Q: The target is IscA, an iron-binding Fe-S cluster assembly protein from Pseudonocardiaceae: MLALTETAAEAISNILETNEMPEGSGLRIAATPNMAEEGLELSVAPNPAADDTVLEGGGAVIFLEPMAASALDDKVLDVERIPENESDGSGDEYRFAITPQSELQG

The starting antibody Fv is: VH: EVQLVQSGAEVKKPGESLKISCKGSGYTFNDNSVGWVRQMPGKGLEWMGIINFLYDTKRYSPSFQGQVTISADKSITTAYLQWSSLKASDTAMYYCARQGLLGSGNGFDLWGQGTLVTVSS VL: DIVMTQTPLSSPVTLGQPASISCRSSQSLLSSHGRNWLSWLQQRPGQPPRLLIYEASNRASGVPDRFSGSGAGTDFTLKISRVEAEDVGVYYCMQDFQRPFTFGGGTKVEIK

Where do they meet?

A: Mainly along the target's strands at Leu40 to Val44, Leu77 to Glu80 and Tyr94 to Thr99, with a helix bearing Ile15 and an acidic loop bearing Glu84 and Glu93. All structures and binding changes here are computed predictions, not laboratory measurements. Numbering is sequential along each chain; antibody residues are marked heavy or light, and the rest are the target's.

Q: What comes of mutating heavy aspartate 31 to serine, heavy tyrosine 55 to glutamine and light phenylalanine 97 to tyrosine?

A: Predicted affinity rises, and this variant becomes the baseline. In CDR-H1, heavy Asp31 hydrogen-bonds to the Val44 backbone, whereas serine bonds to that of Leu42. In CDR-H2, heavy Gln55 keeps tyrosine's contacts with Ile15 and Tyr94 but leaves Glu93, which gains a bond from heavy Asn52. In CDR-L3, light Tyr97 gives up a backbone bond to Arg95. Removing a negative charge near Glu41 may help, but no single mutation can be credited.

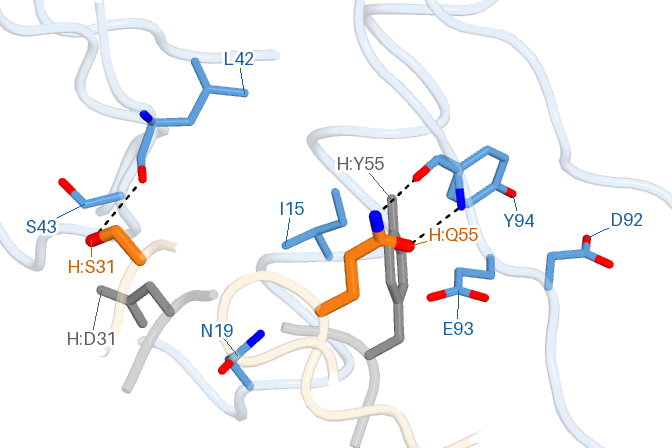
Heavy tyrosine 55 to glutamine and aspartate 31 to serine, old side chains gray and new orange, with target residues including Ile15, Leu42 and Tyr94 in blue. In every panel, a dashed line is a polar contact in that particular model; the text follows the consensus of the predictions, so the two can differ.

Q: What about heavy leucine 54 to glycine, heavy leucine 102 to asparagine and light tyrosine 97 to threonine?

A: This variant is less likely to bind, by the model. Heavy Leu54 in CDR-H2 lies against Leu42 and Ser43, and heavy Leu102 in CDR-H3 nestles among Leu40, Leu42, Phe96, Ala97 and Ile98. Their replacements only graze the target, light 97 stays marginal, and the antibody shifts. Lost hydrophobic contact is the likely cause.

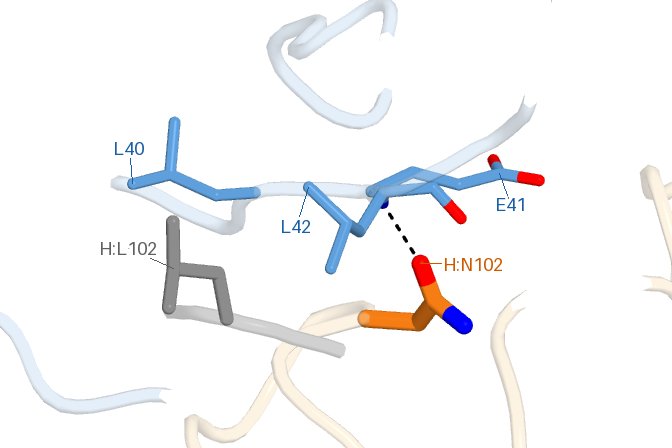
Heavy leucine 102 to asparagine near Leu40, Glu41 and Leu42, with the old binder laid onto the new pose.

Q: And in CDR-L1, light histidine 33 to leucine, arginine 35 to lysine and tryptophan 37 to tyrosine?

A: Predicted affinity is about level, so the baseline stays. Light Leu33 touches Asp78 without histidine's hydrogen bond. Light Lys35 keeps the bond to the Ile98 backbone but loses Ala97 and Thr99. Light Tyr37 reproduces tryptophan's contacts with Glu80 and Arg95. Gains elsewhere, such as heavy Arg59 bonding to Ser90, may offset the losses.

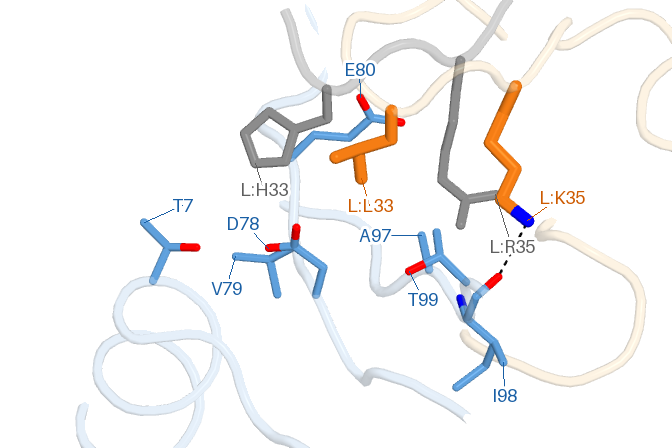
Light histidine 33 to leucine and arginine 35 to lysine, with Asp78, Glu80, Ile98 and Thr99.

Q: How does heavy asparagine 30 to threonine fare?

A: It is more likely to bind, by the model, and is carried forward into the baseline. Neither residue at this CDR-H1 position holds a steady target contact. Elsewhere, heavy Ser31 gains contact with Glu41 and heavy Asn106 bonds to the Phe96 backbone, while heavy Arg98 loses a salt bridge to Glu37. The effect may be indirect; the contacts do not settle it.

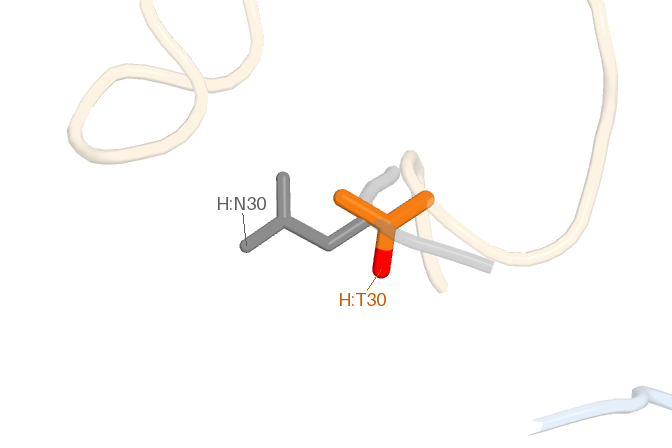
Heavy asparagine 30 to threonine, with no target residue close enough to draw.

Q: What does heavy leucine 102 to arginine do?

A: Predicted affinity falls sharply, and the antibody can no longer be placed reliably. In the baseline, this leucine rests against Phe96, Ala97 and Ile98. Burying a charge in such a nonpolar patch is probably costly.

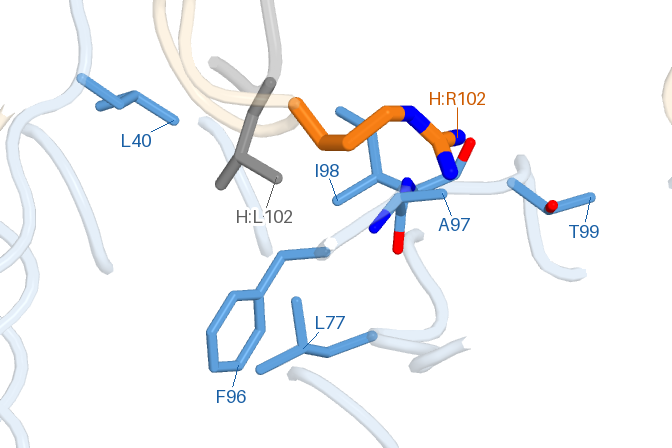
Heavy leucine 102 to arginine near Leu40, Phe96 and Ile98, with the variant laid onto the earlier pose.

Q: And heavy threonine 28 to serine?

A: Predicted affinity falls. This CDR-H1 threonine hydrogen-bonds to Glu41 through both backbone and side chain, and serine keeps only the backbone bond. Threonine's methyl group may help orient the hydroxyl.

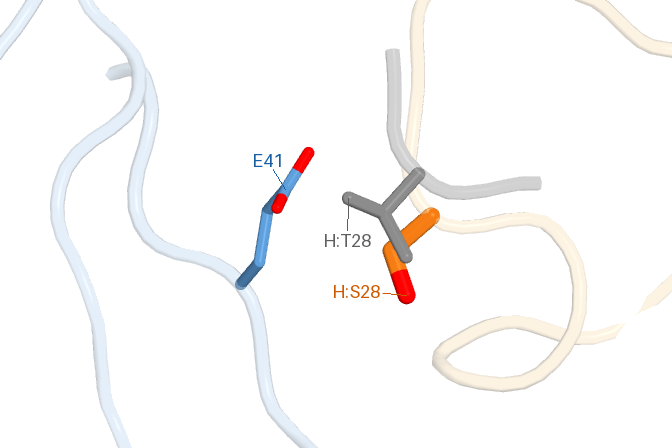
Heavy threonine 28 to serine beside Glu41.

Q: What happens with light histidine 33 to phenylalanine?

A: By the model, binding is less likely. Phenylalanine lies against Asp78, Val79, Glu80 and Ala97 but cannot make histidine's hydrogen bond to Asp78. Heavy Asn106 also loses its bonds to Arg95 and Phe96. Leucine gives up the same Asp78 bond in a variant that holds level, so the larger ring's disturbance of the interface may matter more.

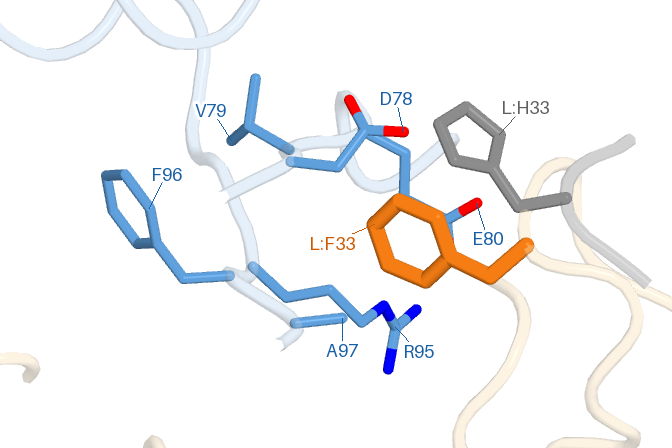
Light histidine 33 to phenylalanine near Asp78, Val79 and Glu80, with the old binder laid onto the new pose.

Q: Suppose heavy threonine 28 to serine comes with heavy valine 34 to isoleucine and light tryptophan 37 to tyrosine?

A: Predicted affinity falls below the baseline's. Heavy Ser28 again lacks the side-chain bond to Glu41, heavy 34 makes no lasting contact either way, and light Tyr37 preserves the contacts with Glu80 and Arg95. The serine, unfavorable alone, could account for the result, though the others may contribute.

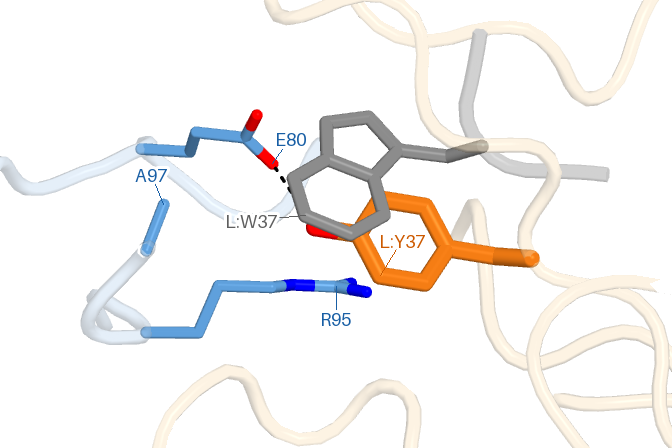
Light tryptophan 37 to tyrosine with Glu80, Arg95 and Ala97.

Q: What of heavy asparagine 106 to serine, light histidine 33 to leucine and light tryptophan 37 to arginine?

A: The model makes this variant less likely to bind. In CDR-H3, heavy Ser106 loses asparagine's bonds to Arg95 and the Phe96 backbone. Light Leu33 trades the Asp78 bond for a backbone bond to Glu80. Light Arg37 drops tryptophan's Glu80 bond and brings a positive charge beside Arg95. Poorer surroundings for Arg95 are a plausible cause, though the mutations are not separated.

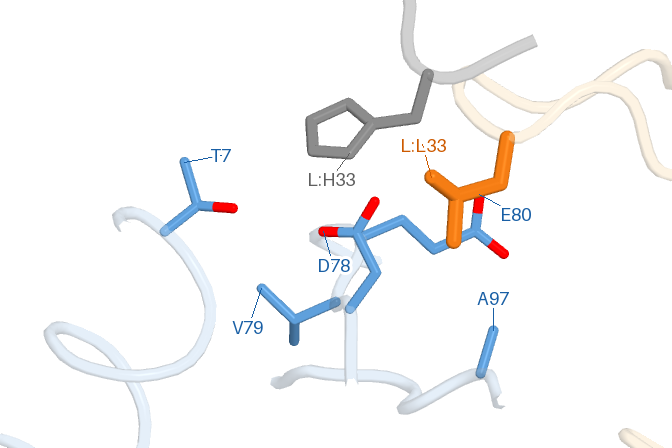
Light histidine 33 to leucine with Thr7, Asp78, Val79 and Glu80.

Q: How about heavy serine 31 to isoleucine?

A: Predicted affinity falls. Serine touches Glu41 and bonds to the Leu42 backbone, while isoleucine has no hydroxyl and finds no stable contact. Heavy Thr28 also loses its bonds to Glu41, suggesting that the branched side chain unsettles the loop.

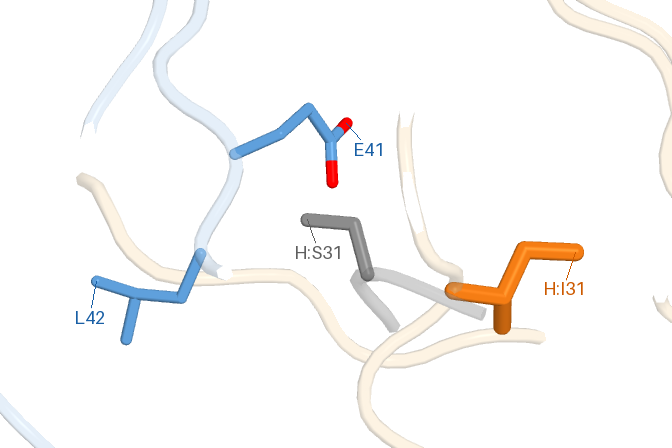
Heavy serine 31 to isoleucine beside Glu41 and Leu42.

Q: And heavy serine 31 to tryptophan?

A: That variant is far less likely to bind, by the model. The ring leans on Leu42 and Ser43 without serine's hydrogen bond. Farther off, heavy Asn106 loses its Phe96 bond and light Arg99 its salt bridge to Glu84. The bulk may alter how the whole antibody sits.

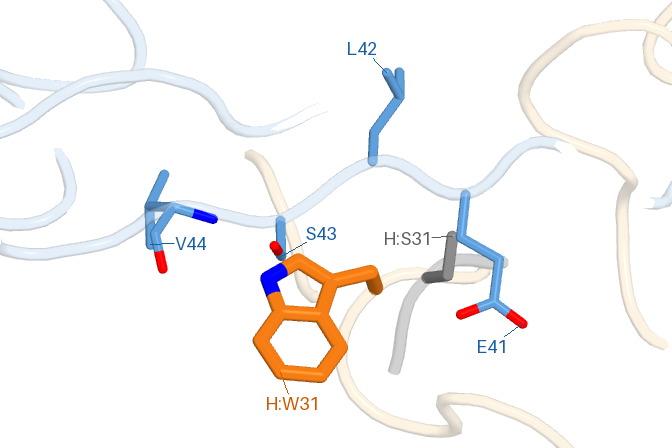
Heavy serine 31 to tryptophan along Glu41, Leu42, Ser43 and Val44.

Q: What follows from heavy glycine 103 to arginine?

A: Predicted affinity is essentially unchanged, and the baseline keeps glycine. Both residues at this CDR-H3 position only brush Glu38, so the added charge forms no salt bridge.

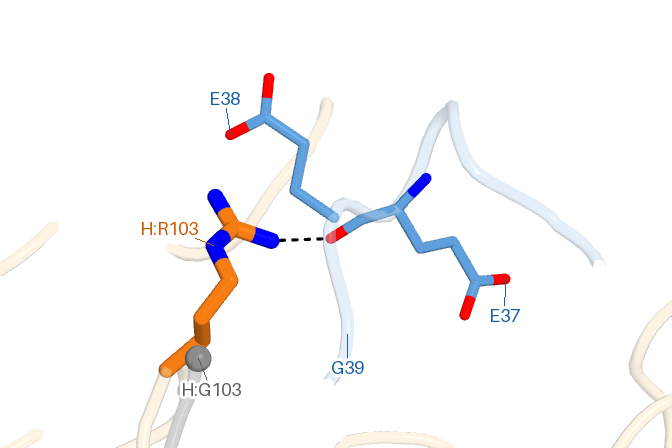
Heavy glycine 103 to arginine near Glu37, Glu38 and Gly39.

Q: And from light serine 31 to aspartate?

A: Predicted affinity falls. This CDR-L1 serine hydrogen-bonds to Glu80. Aspartate replaces that bond with a negative charge next to the glutamate, and the two probably repel.

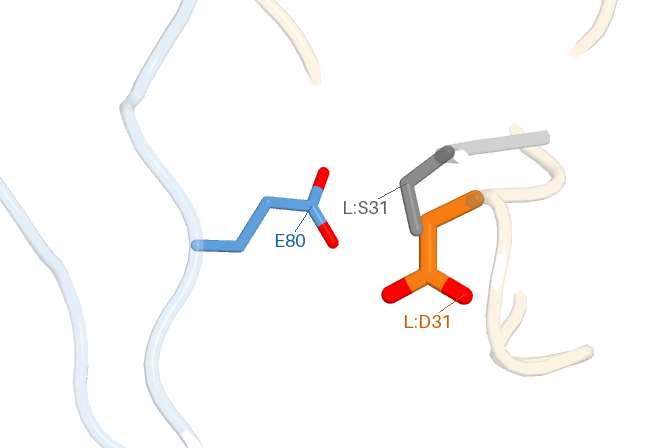
Light serine 31 to aspartate beside Glu80.

Q: What about heavy threonine 28 to serine, heavy serine 31 to arginine and light tyrosine 97 to aspartate?

A: Binding becomes less likely, by the model. Heavy Ser28 and Arg31 only skim the target, losing the bonds to Glu41 and Leu42. Light Asp97 stays as peripheral as tyrosine, with no salt bridge to Arg95. The loosened CDR-H1 seems the likeliest explanation.

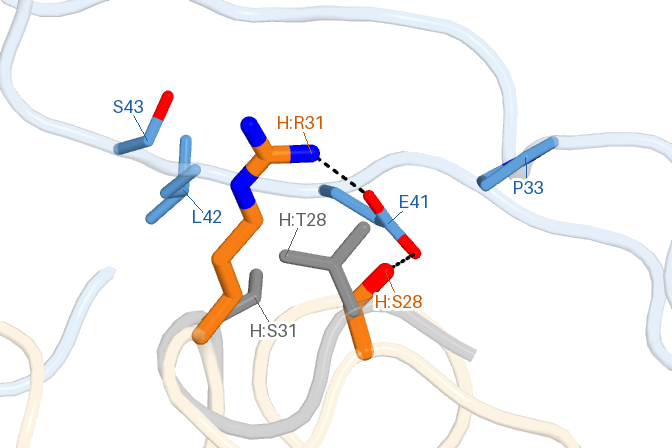
Heavy serine 31 to arginine and threonine 28 to serine, with Glu41, Leu42 and Ser43.

Q: How does heavy tyrosine 27 to aspartate turn out?

A: Predicted affinity falls. This CDR-H1 tyrosine hardly reaches Glu41, and aspartate makes no steady contact, so direct contacts explain little. Heavy Thr28 loses its backbone bond to Glu41, and CDR-H2 loses bonds to Asn19 and Glu93. The ring may support the loop's shape.

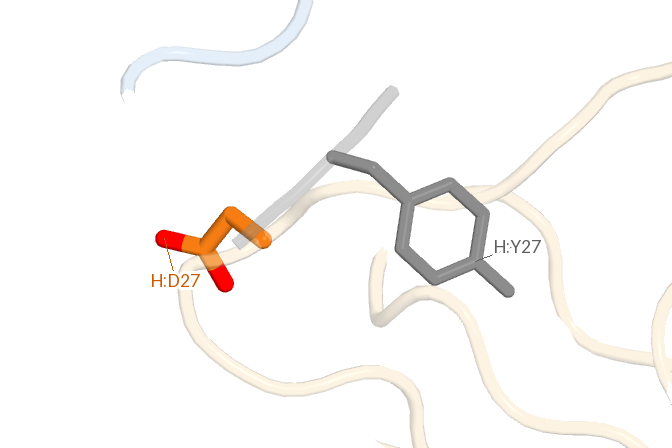
Heavy tyrosine 27 to aspartate, with the old binder laid onto the new pose and no target residue close enough to draw.

Q: Which design comes out best?

A: The one combining heavy asparagine 30 to threonine, heavy aspartate 31 to serine, heavy tyrosine 55 to glutamine and light phenylalanine 97 to tyrosine. By the model, it is far more likely to bind than the start, and its interface is confidently predicted.

Its sequence is: VH: EVQLVQSGAEVKKPGESLKISCKGSGYTFTSNSVGWVRQMPGKGLEWMGIINFLQDTKRYSPSFQGQVTISADKSITTAYLQWSSLKASDTAMYYCARQGLLGSGNGFDLWGQGTLVTVSS VL: DIVMTQTPLSSPVTLGQPASISCRSSQSLLSSHGRNWLSWLQQRPGQPPRLLIYEASNRASGVPDRFSGSGAGTDFTLKISRVEAEDVGVYYCMQDYQRPFTFGGGTKVEIK

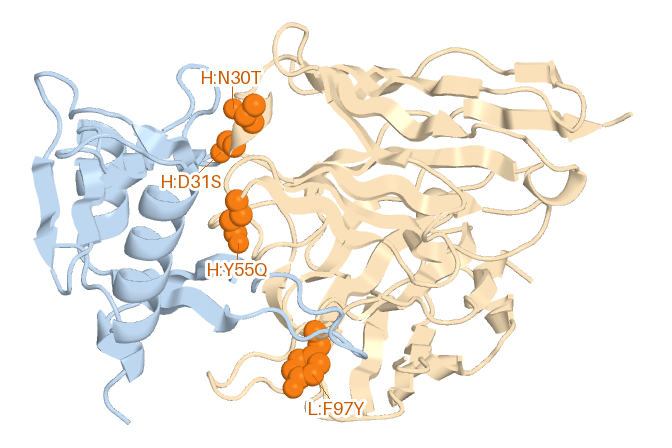
The whole final complex, target pale blue and binder pale orange, with side chains that differ from the start as orange spheres.

Q: So what does this target want from a binder?

A: The predictions favor a hydrophobic center with polar partners around it. Leucine suits heavy 102, against Phe96 and Ile98, while heavy Leu54 and Leu101 cover Leu42. Along Glu41 and Leu42, they favor threonine at heavy 28 and a small hydrogen-bonding serine at heavy 31, with heavy Tyr27 and Thr30 apparently helping indirectly.

Glu80 suits hydrogen-bond donors: serine at light 31 and tryptophan, or possibly tyrosine, at light 37. Heavy Asn106 engages Arg95 and the Phe96 backbone. Heavy Arg59 and light Arg99 form salt bridges with the acidic loop, though no variant tests them.

The predictions argue against charge or polarity at heavy 102, bulk at heavy 31, phenylalanine at light 33, and like charges beside Glu80 or, less certainly, Arg95.